Engineer: The site on this DUF7344 domain-containing protein from Halobacteriales is mostly helical, with acidic and basic side chains lying among aromatic and aliphatic ones. How does an antibody Fv satisfy those charges while covering the nonpolar surface? Here are the sequences, numbered sequentially along each chain.

Target: MSGRTTGLAAWPSTADDADRLFAALGSASRREALAELGRRDDPAEVADLAASLAESTDRPDDADEVAVRLWHIDLPKLADLGLVTVDYGTRVAELTPDGRHAAAVTARHENGQ

Starting Fv: VH: EVQLQESGPSLVKPSQTLSLTCSVTGDSVSNYSWSWIRKFPGNKLEYMGYIRPSVDTYYHPSLKSRISITRDTSKNQYYLQLNSVTTEDTATYYCASRGGDVWGAGTTVTVSS VL: DIVLTQSPATLSVTPGDSVSLSCRASQSVDNDLHWYQQKSHESPRLLIKYAAMLFSGIPSRFSGSGSGTDFTLSINSVETEDFGMYFCQQSEELPATFGGGTKLEIK

Predicted complex (target, then binder):
């Protein structure tokens, strides 16, 4: 049974996957958070995520505002969509397997302008 | 399946403190973010605030000086305390999961002399 | 605070009609716009998340569309159990806010 090439390469693969992807991509800040998490192999502290995201602007002092938004808005929504896990005790976020796929799509979308 | 039930007084006098309890069954109160929402006469809804697994809170700015949301993991409950009530606080009060997936049945509180 | 304006305030229809309810935001809320139904003497029920994502257990006759400032909830072939209040809610910015509601009533 050689030549089986289905399933493993394609995400989103279900209507539910597609719905969650579209929900996640509907916000610039969520796309930016997914993309940053996708550039990392390890779980990320919220403060470190915020610092990295703030460096993408001319105003690096925005890191505190970015951290507040990540903690209260963007990460909870990404977790609701099953794309990240958040450890509330340590303030660490990590992509789920579905989140890793969504981050890859987000990176392609950004590059495909 | 998670279920929520509000309890507390139906009548509170002006200047007193309104105290409500939300009893959570089907999962631990420490696993999710939980909110209080109220509906005024005339069908106006107000998102009052929430408490997170990390026990940090968010409160609506108009309520910030007199609201407190807390929880007790041993009783699997979370609470609303609203100080210095006036007749403008007459409403139906709901506990709900932060994302709105699950709601209690609501409890009507009248603030009157 | 982000103000959500729902229109019409009241919509009178016959069962079987298809209808659309409007929600407009005072500034962009991206796709962070959610729809709730509240029937008389019941708590709110989540219908649609993130503008267009149908919540689990909600009939497929409900759908949502829009982004930014203009959003629509559509009900294809209204059933008698659909009469009641409909609220939009934004979660893009704290505090989360609700629209004033649209009452769907029998003609």
């Amino acid at each position: 049974m050689s030549g089986r090439t289905t399933g493993l390469a394609a995400w989103p693969s279900t209507a539910d996957d597609a719905d969650r992807l579209f929900a996640a991509l509907g916000s610039a800040s969520r796309r930016e958070a997914l993309a940053e998490l996708g550039r990392r192999d390890d779980p990320a502290e919220v403060a470190d995520l915020a610092a990295s995201l703030a460096e993408s602007t001319d105003r690096p002092d925005d890191a505190d505002e970015v951290a507040v938004r990540l903690w209260h808005i963007d990460l909870p929504k990404l977790a609701d969509l099953g794309l990240v896990t958040v450890d509330y005790g340590t303030r660490v976020a990590e992509l789920t397997p579905d989140g890793r796929h969504a981050a890859a799509v987000t990176a392609r979308h950004e590059n495909g302008q | 399946e998670v279920q929520l039930q509000e309890s507390g007084p139906s009548l509170v006098k002006p200047s007193q403190t309104l105290s409500l309890t939300c009893s959570v069954t089907g999962d631990s109160v420490s696993n999710y973010s939980w909110s209080w929402i109220r509906k005024f006469p005339g069908n106006k809804l107000e998102y009052m605030g929430y408490i997170r697994p990390s026990v940090d809170t968010y409160y609506h700015p108009s309520l910030k000086s007199r609201i407190s949301i807390t929880r007790d993991t041993s009783k699997n409950q979370y609470y609303l305390q609203l100080n210095s009530v006036t007749t403008e606080d007459t409403a139906t009060y709901y506990c709900a999961s932060r994302g709105g997936d699950v709601w209690g049945a609501g409890t009507t509180v009248t603030v009157s002399s | 605070d982000i103000v959500l304006t729902q229109s019409p305030a009241t919509l009178s229809v016959t069962p079987g009609d298809s209808v659309s309810l409007s929600c407009r935001a005072s500034q962009s809320v991206d796709n962070d716009l959610h729809w709730y139904q509240q029937k008389s003497h019941e708590s709110p029920r989540l219908l649609i998340k993130y503008a267009a994502m149908l919540f689990s257990g909600i009939p497929s006759r409900f759908s949502g569309s829009g982004s930014g400032t203009d959003f629509t909830l559509s009900i294809n072939s209204v059933e008698t159990e659909d009469f009641g209040m409909y609220f939009c809610q934004q979660s893009e910015e704290l505090p989360a806010t609700f629209g004033g509601g649209t009452k769907l009533e029998i003609k």

Analyst: Every structure and outcome here is a computed prediction, and none has been measured. In the starting model, VH meets the target around W71, H72 and Y88, while VL covers the stretch from A23 to R30, along with R69, I73, K77, D80 and L81. Each step is compared with the incumbent, the best design so far.

Engineer: What about D to Y at position 101 of VH, with S to R at position 91 of VL?

Analyst: VH D101 sits near the like charge of target D80, and VL S91 hydrogen-bonds to target K77 through both backbone and side chain. The pair is expected to reduce affinity sharply, and no reliable bound structure emerges. An arginine beside K77 may be repelled, but the two substitutions cannot be judged separately.

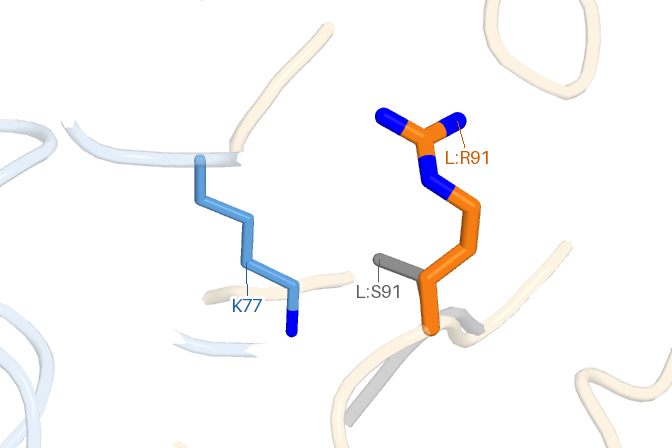
S to R at VL position 91 beside target K77, with the old side chain in gray, the new one in orange and the target in blue. These views use one predicted model apiece and draw its polar contacts as dashes; the text goes by what most predictions agree on, which may be fewer bonds.

Engineer: And in VL, D to Y at position 30 with D to G at position 32?

Analyst: D30 rests against target S27, while D32 forms salt bridges with target R30 and K77. This is expected to hurt badly, leaving the binding mode uncertain. Glycine cannot replace those salt bridges, a plausible cost, though the tyrosine may contribute too.

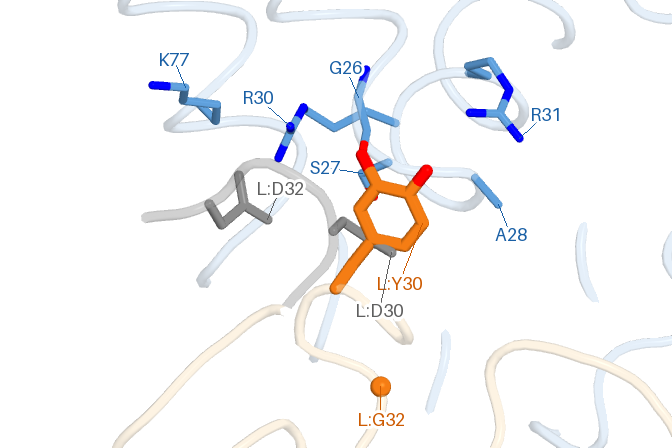
D to Y at VL position 30 and D to G at position 32, with target G26, S27, A28, R30, R31 and K77.

Engineer: In VH, how do R to K at position 52 and P to L at position 53 fare?

Analyst: Both old residues lie against target Y88, and R52 also touches target W71 and hydrogen-bonds to its backbone. Together the substitutions are expected to reduce affinity greatly. The complex cannot be modelled with confidence. Losing proline might loosen CDR-H2, and lysine cannot copy arginine's flat guanidinium group, so either could be responsible.

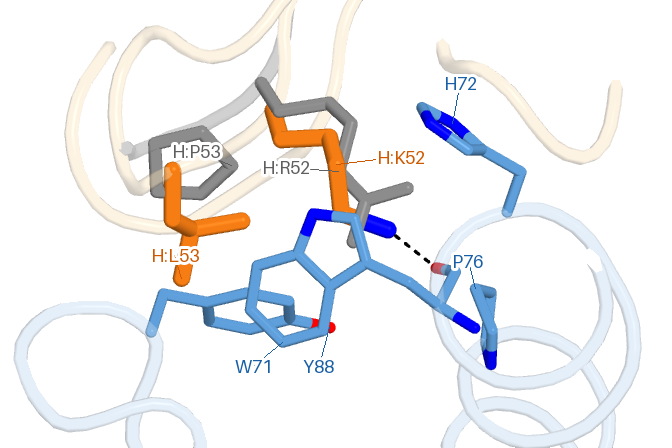
R to K at VH position 52 and P to L at position 53, with target W71, H72, P76 and Y88.

Engineer: Take S to L at position 54 of VH and M to A at position 53 of VL.

Analyst: VH S54 touches target Y88, and VL M53 covers target L81. The combination is expected to hurt. The leucine reaches target Y88 and G89, but the alanine makes no lasting contact, and VL K49 and Y50 lose their bonds to target D80. Methionine may support that corner of the interface, although it is not changed alone here.

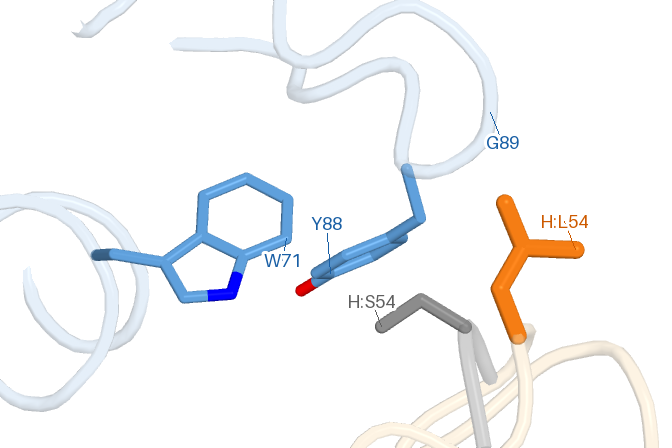
S to L at VH position 54, with target W71, Y88 and G89.

Engineer: What of D to V at position 30 and L to V at position 94, both in VL?

Analyst: D30 borders target S27, and L94 lies against target H72 and I73. Affinity is expected to drop steeply, with no dependable placement of the Fv. Valine removes a charge at one position and shortens a nonpolar contact at the other, and either might matter.

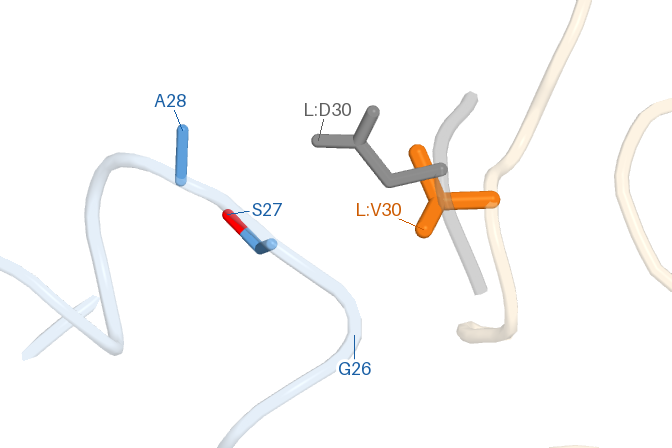
D to V at VL position 30, with target G26, S27 and A28.

Engineer: Consider N to D at position 31 of VL.

Analyst: N31 touches target G26 and hydrogen-bonds to target R30 and the backbone of A23. The substitution is expected to hurt severely, and the model settles on no convincing arrangement. Aspartate is the same size and might seem to suit R30, but it cannot donate a hydrogen bond. It probably puts a negative charge against the A23 carbonyl, where the amide offered a donor.

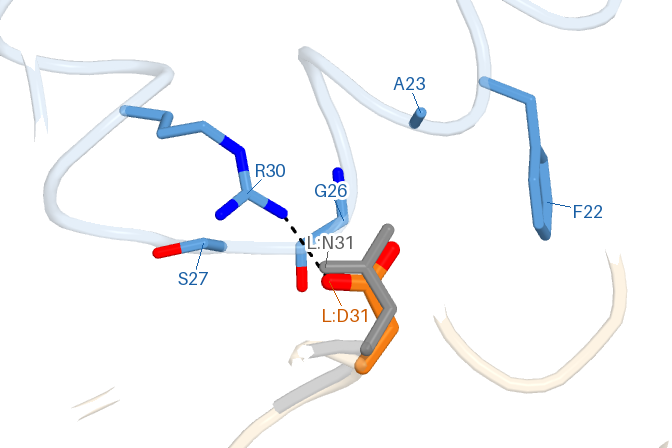
N to D at VL position 31, with target F22, A23, G26, S27 and R30.

Engineer: How about D to F at position 30 of VL, by itself?

Analyst: The aspartate's only contact is with target S27. Even so, replacing it is expected to reduce affinity sharply, and there is no trustworthy complex to inspect. Tyrosine, valine and phenylalanine here all accompany large predicted losses, which suggests that a small polar or acidic residue suits this spot near the target's R30 and R31.

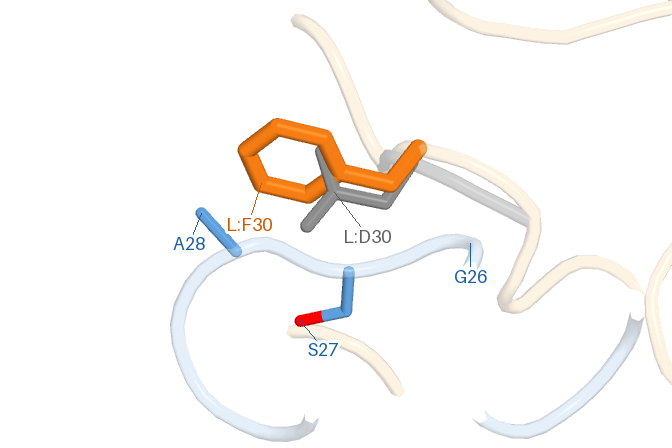
D to F at VL position 30, with target G26, S27 and A28.

Engineer: And S to N at position 91 of VL?

Analyst: That is the serine hydrogen-bonded to target K77. Asparagine is expected to enhance affinity, and this design becomes the incumbent. It keeps both the backbone and side-chain bonds. The amide may meet the lysine at a better distance, but the contacts alone do not explain the gain.

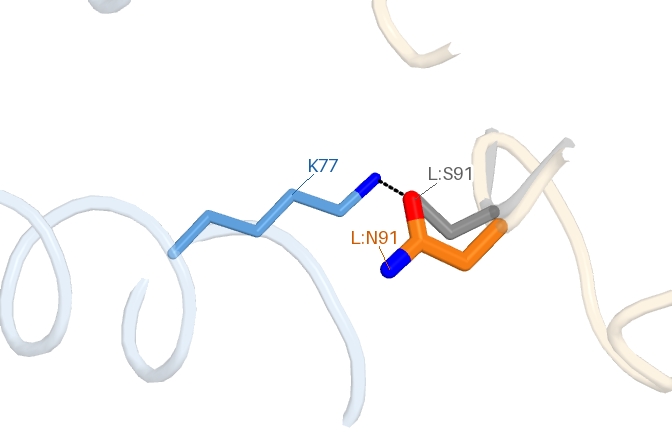
S to N at VL position 91, with target K77.

Engineer: With VL N91 carried forward, what does D to Y at position 56 of VH do?

Analyst: D56 hydrogen-bonds to target W71. Tyrosine is expected to hurt a great deal, and the docking becomes unreliable. The ring may be too bulky, and it removes a negative charge near target R91.

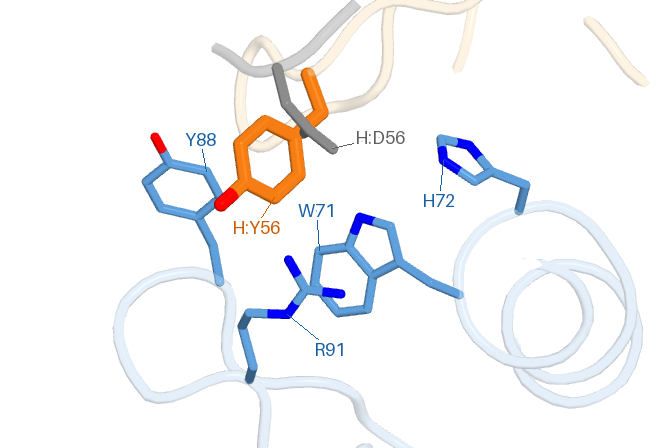
D to Y at VH position 56, with target W71, H72, Y88 and R91.

Engineer: What about D to M at position 56 of VH?

Analyst: It replaces the same partner of target W71, and a large reduction in affinity is expected again. Methionine lies against target W71 and R91. VH R98 trades its bond to the target H72 backbone for a salt bridge with target D80, which VL K49 loses. Since both a ring and a flexible chain fare poorly, I infer that this position prefers a short acidic group.

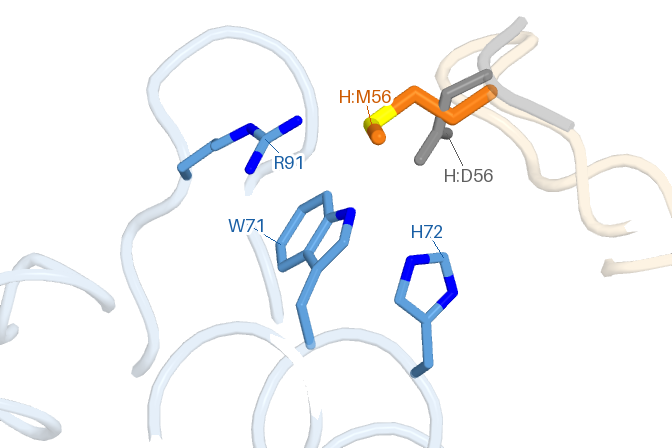
D to M at VH position 56, with target W71, H72 and R91.

Engineer: Take N to Y at position 91 of VL.

Analyst: N91 holds target K77 by backbone and side chain. Tyrosine is expected to hurt. It keeps the backbone bond and leans on the lysine, but the side-chain bond disappears, as do the links from VH R98 to target H72 and from VL K49 to target D80. Contact with a ring seems a poor exchange for a compact polar partner.

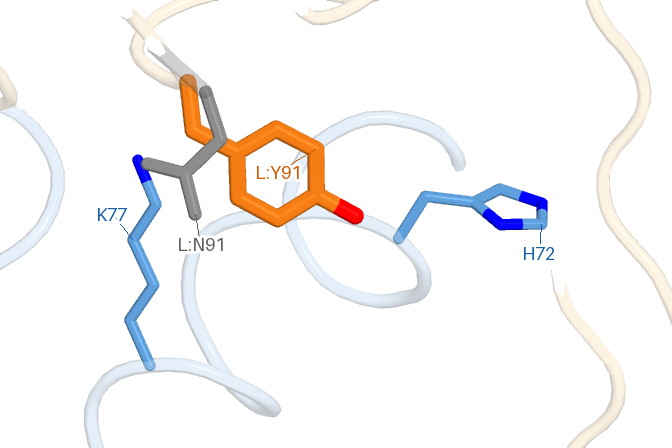
N to Y at VL position 91, with target H72 and K77.

Engineer: What happens with G to F at position 99 of VH?

Analyst: This CDR-H3 glycine has no persistent contact with the target. Phenylalanine is expected to help, and it joins VL N91 in the incumbent. The ring settles against target P76, K77 and D80, probably covering helix surface that glycine leaves bare. That apparently outweighs losing the hydrogen bond from VH D56 to target W71, and one that VH R52 makes to target H72 in the previous incumbent.

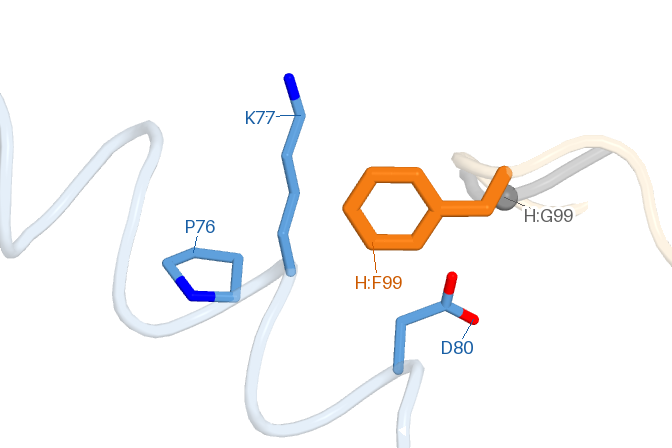
G to F at VH position 99, with target P76, K77 and D80.

Engineer: In VH, what about S to G at position 54 with F to Y at position 99?

Analyst: S54 touches target Y88, and F99 covers target P76, K77 and D80. Affinity is expected to stay about level, so the incumbent stands. Tyrosine covers the same patch, glycine lets go of Y88, and VH D56 regains target W71 and forms a salt bridge with target R91. Either ring appears to serve, though opposing effects could be cancelling.

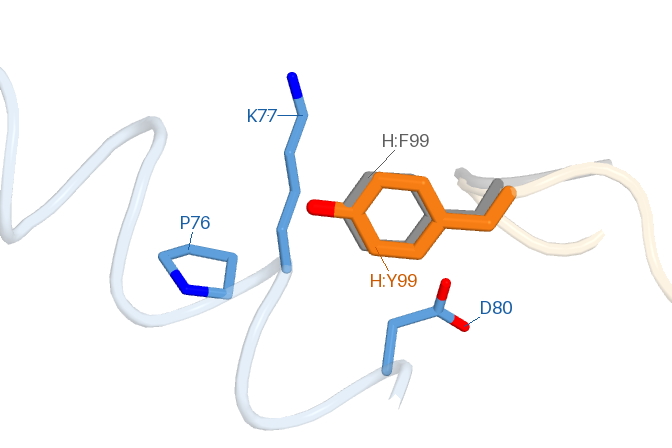
F to Y at VH position 99, with target P76, K77 and D80.

Engineer: Now that VH F99 is present, how does N to Y at position 91 of VL fare?

Analyst: The asparagine still hydrogen-bonds to target K77, and replacing it is again expected to reduce affinity. The tyrosine touches target I73 and K77 and keeps the backbone bond, while VL Y50 gains contact with target R30. The side-chain bond to K77 is missing in both backgrounds, which makes it a likely cause.

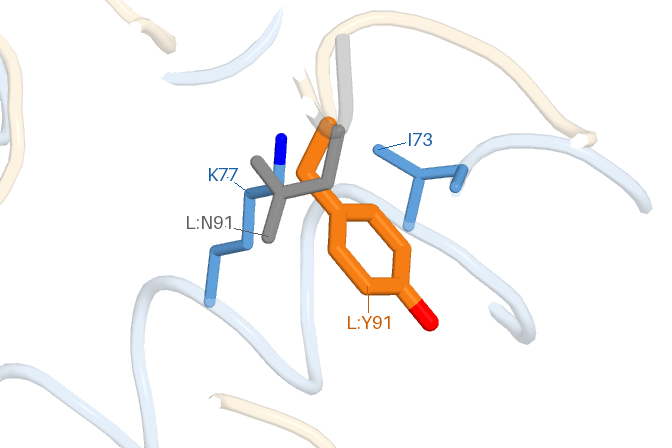
N to Y at VL position 91, with target I73 and K77.

Engineer: And S to I at position 54 of VH?

Analyst: The serine rests on target Y88. Isoleucine is expected neither to help nor to hurt appreciably, so serine stays. It touches the same ring, and VH R52 recovers its bond to target H72. This position looks tolerant, which points tentatively to VL A53 as the problem in the earlier pairing with leucine.

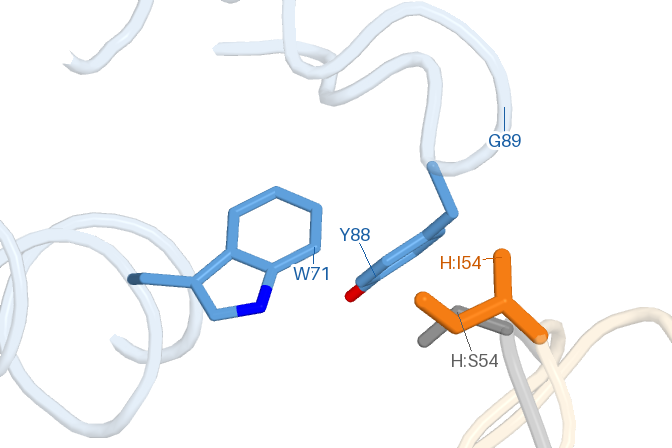
S to I at VH position 54, with target W71, Y88 and G89.

Engineer: Consider F to H at position 99 of VH with M to W at position 53 of VL.

Analyst: VH F99 lies over target P76, K77 and D80, and in the incumbent VL M53 touches target D19, R20 and L81. The pair is expected to hurt. Tryptophan adds a hydrogen bond to target D19 and contact with A23, but histidine retains only D80. VL K49 and Y50 lose their bonds to target D80, and Y50 leaves K77. The gains at the edge may not repay the losses at the centre, though neither substitution is isolated.

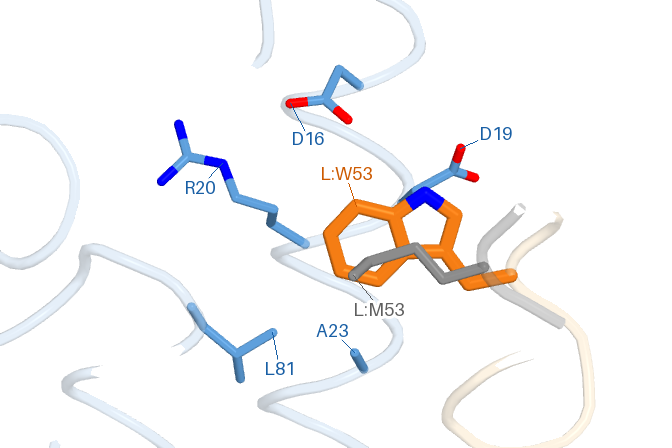
M to W at VL position 53, with target D16, D19, R20, A23 and L81.

Engineer: What about R to D at position 52 and S to G at position 54, both in VH?

Analyst: R52 lies against target W71 and hydrogen-bonds to its backbone, while S54 touches target Y88. Together these are expected to enhance affinity, and both enter the incumbent. The aspartate sits against Y88, which the glycine only grazes. A more acidic CDR-H2 may suit nearby target R91, but the contacts do not settle the reason, and the credit belongs to the pair.

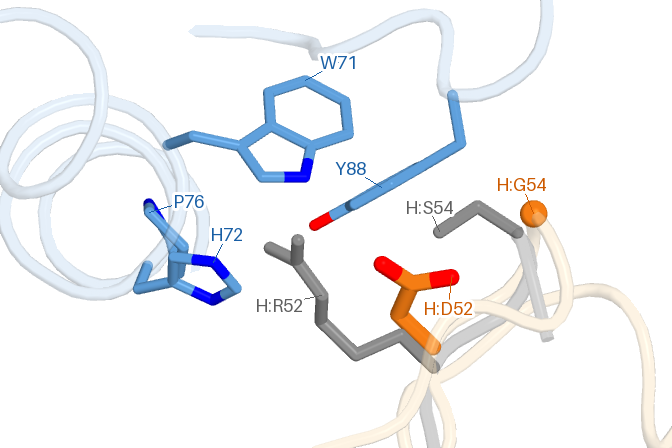
R to D at VH position 52 and S to G at position 54, with target W71, H72, P76 and Y88.

Engineer: Which design is best overall?

Analyst: That one. It carries R to D at position 52, S to G at position 54 and G to F at position 99 in VH, plus S to N at position 91 in VL. Its interface is modelled with confidence, and it is expected to enhance affinity greatly over the start.

Final Fv: VH: EVQLQESGPSLVKPSQTLSLTCSVTGDSVSNYSWSWIRKFPGNKLEYMGYIDPGVDTYYHPSLKSRISITRDTSKNQYYLQLNSVTTEDTATYYCASRFGDVWGAGTTVTVSS VL: DIVLTQSPATLSVTPGDSVSLSCRASQSVDNDLHWYQQKSHESPRLLIKYAAMLFSGIPSRFSGSGSGTDFTLSINSVETEDFGMYFCQQNEELPATFGGGTKLEIK

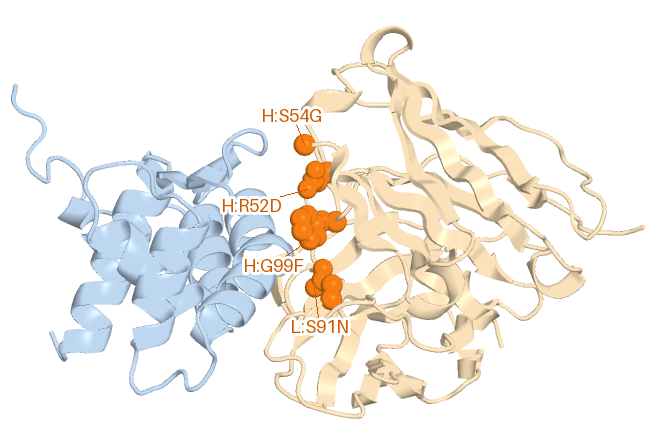
The whole final complex, with the target in pale blue, the Fv in pale orange and the side chains that differ from the start as orange spheres.

Engineer: So what does this target want from a binder?

Analyst: The predictions favor surrounding target K77 with a compact amide at VL 91, an acid at VL 32 that also reaches target R30, and phenylalanine or perhaps tyrosine at VH 99 to cover P76 through D80. They favor a small polar or acidic residue at VL 30 and a hydrogen-bond donor at VL 31. In CDR-H2 they favor aspartate at VH 56, which ends up paired with target R91, and aspartate at 52 together with glycine at the otherwise tolerant 54.

The best model also keeps VL K49 and Y50 on target D80, VL M53 on L81, VL E92 on R69, VL L94 on I73, VH P53 on Y88, and VH Y50 and R98 on H72, though none of these is tested alone. The predictions argue against nonpolar or aromatic residues at VL 30 and VH 56, an acid at VL 31, bulk at VL 91, and changes that cost the bonds to target D80.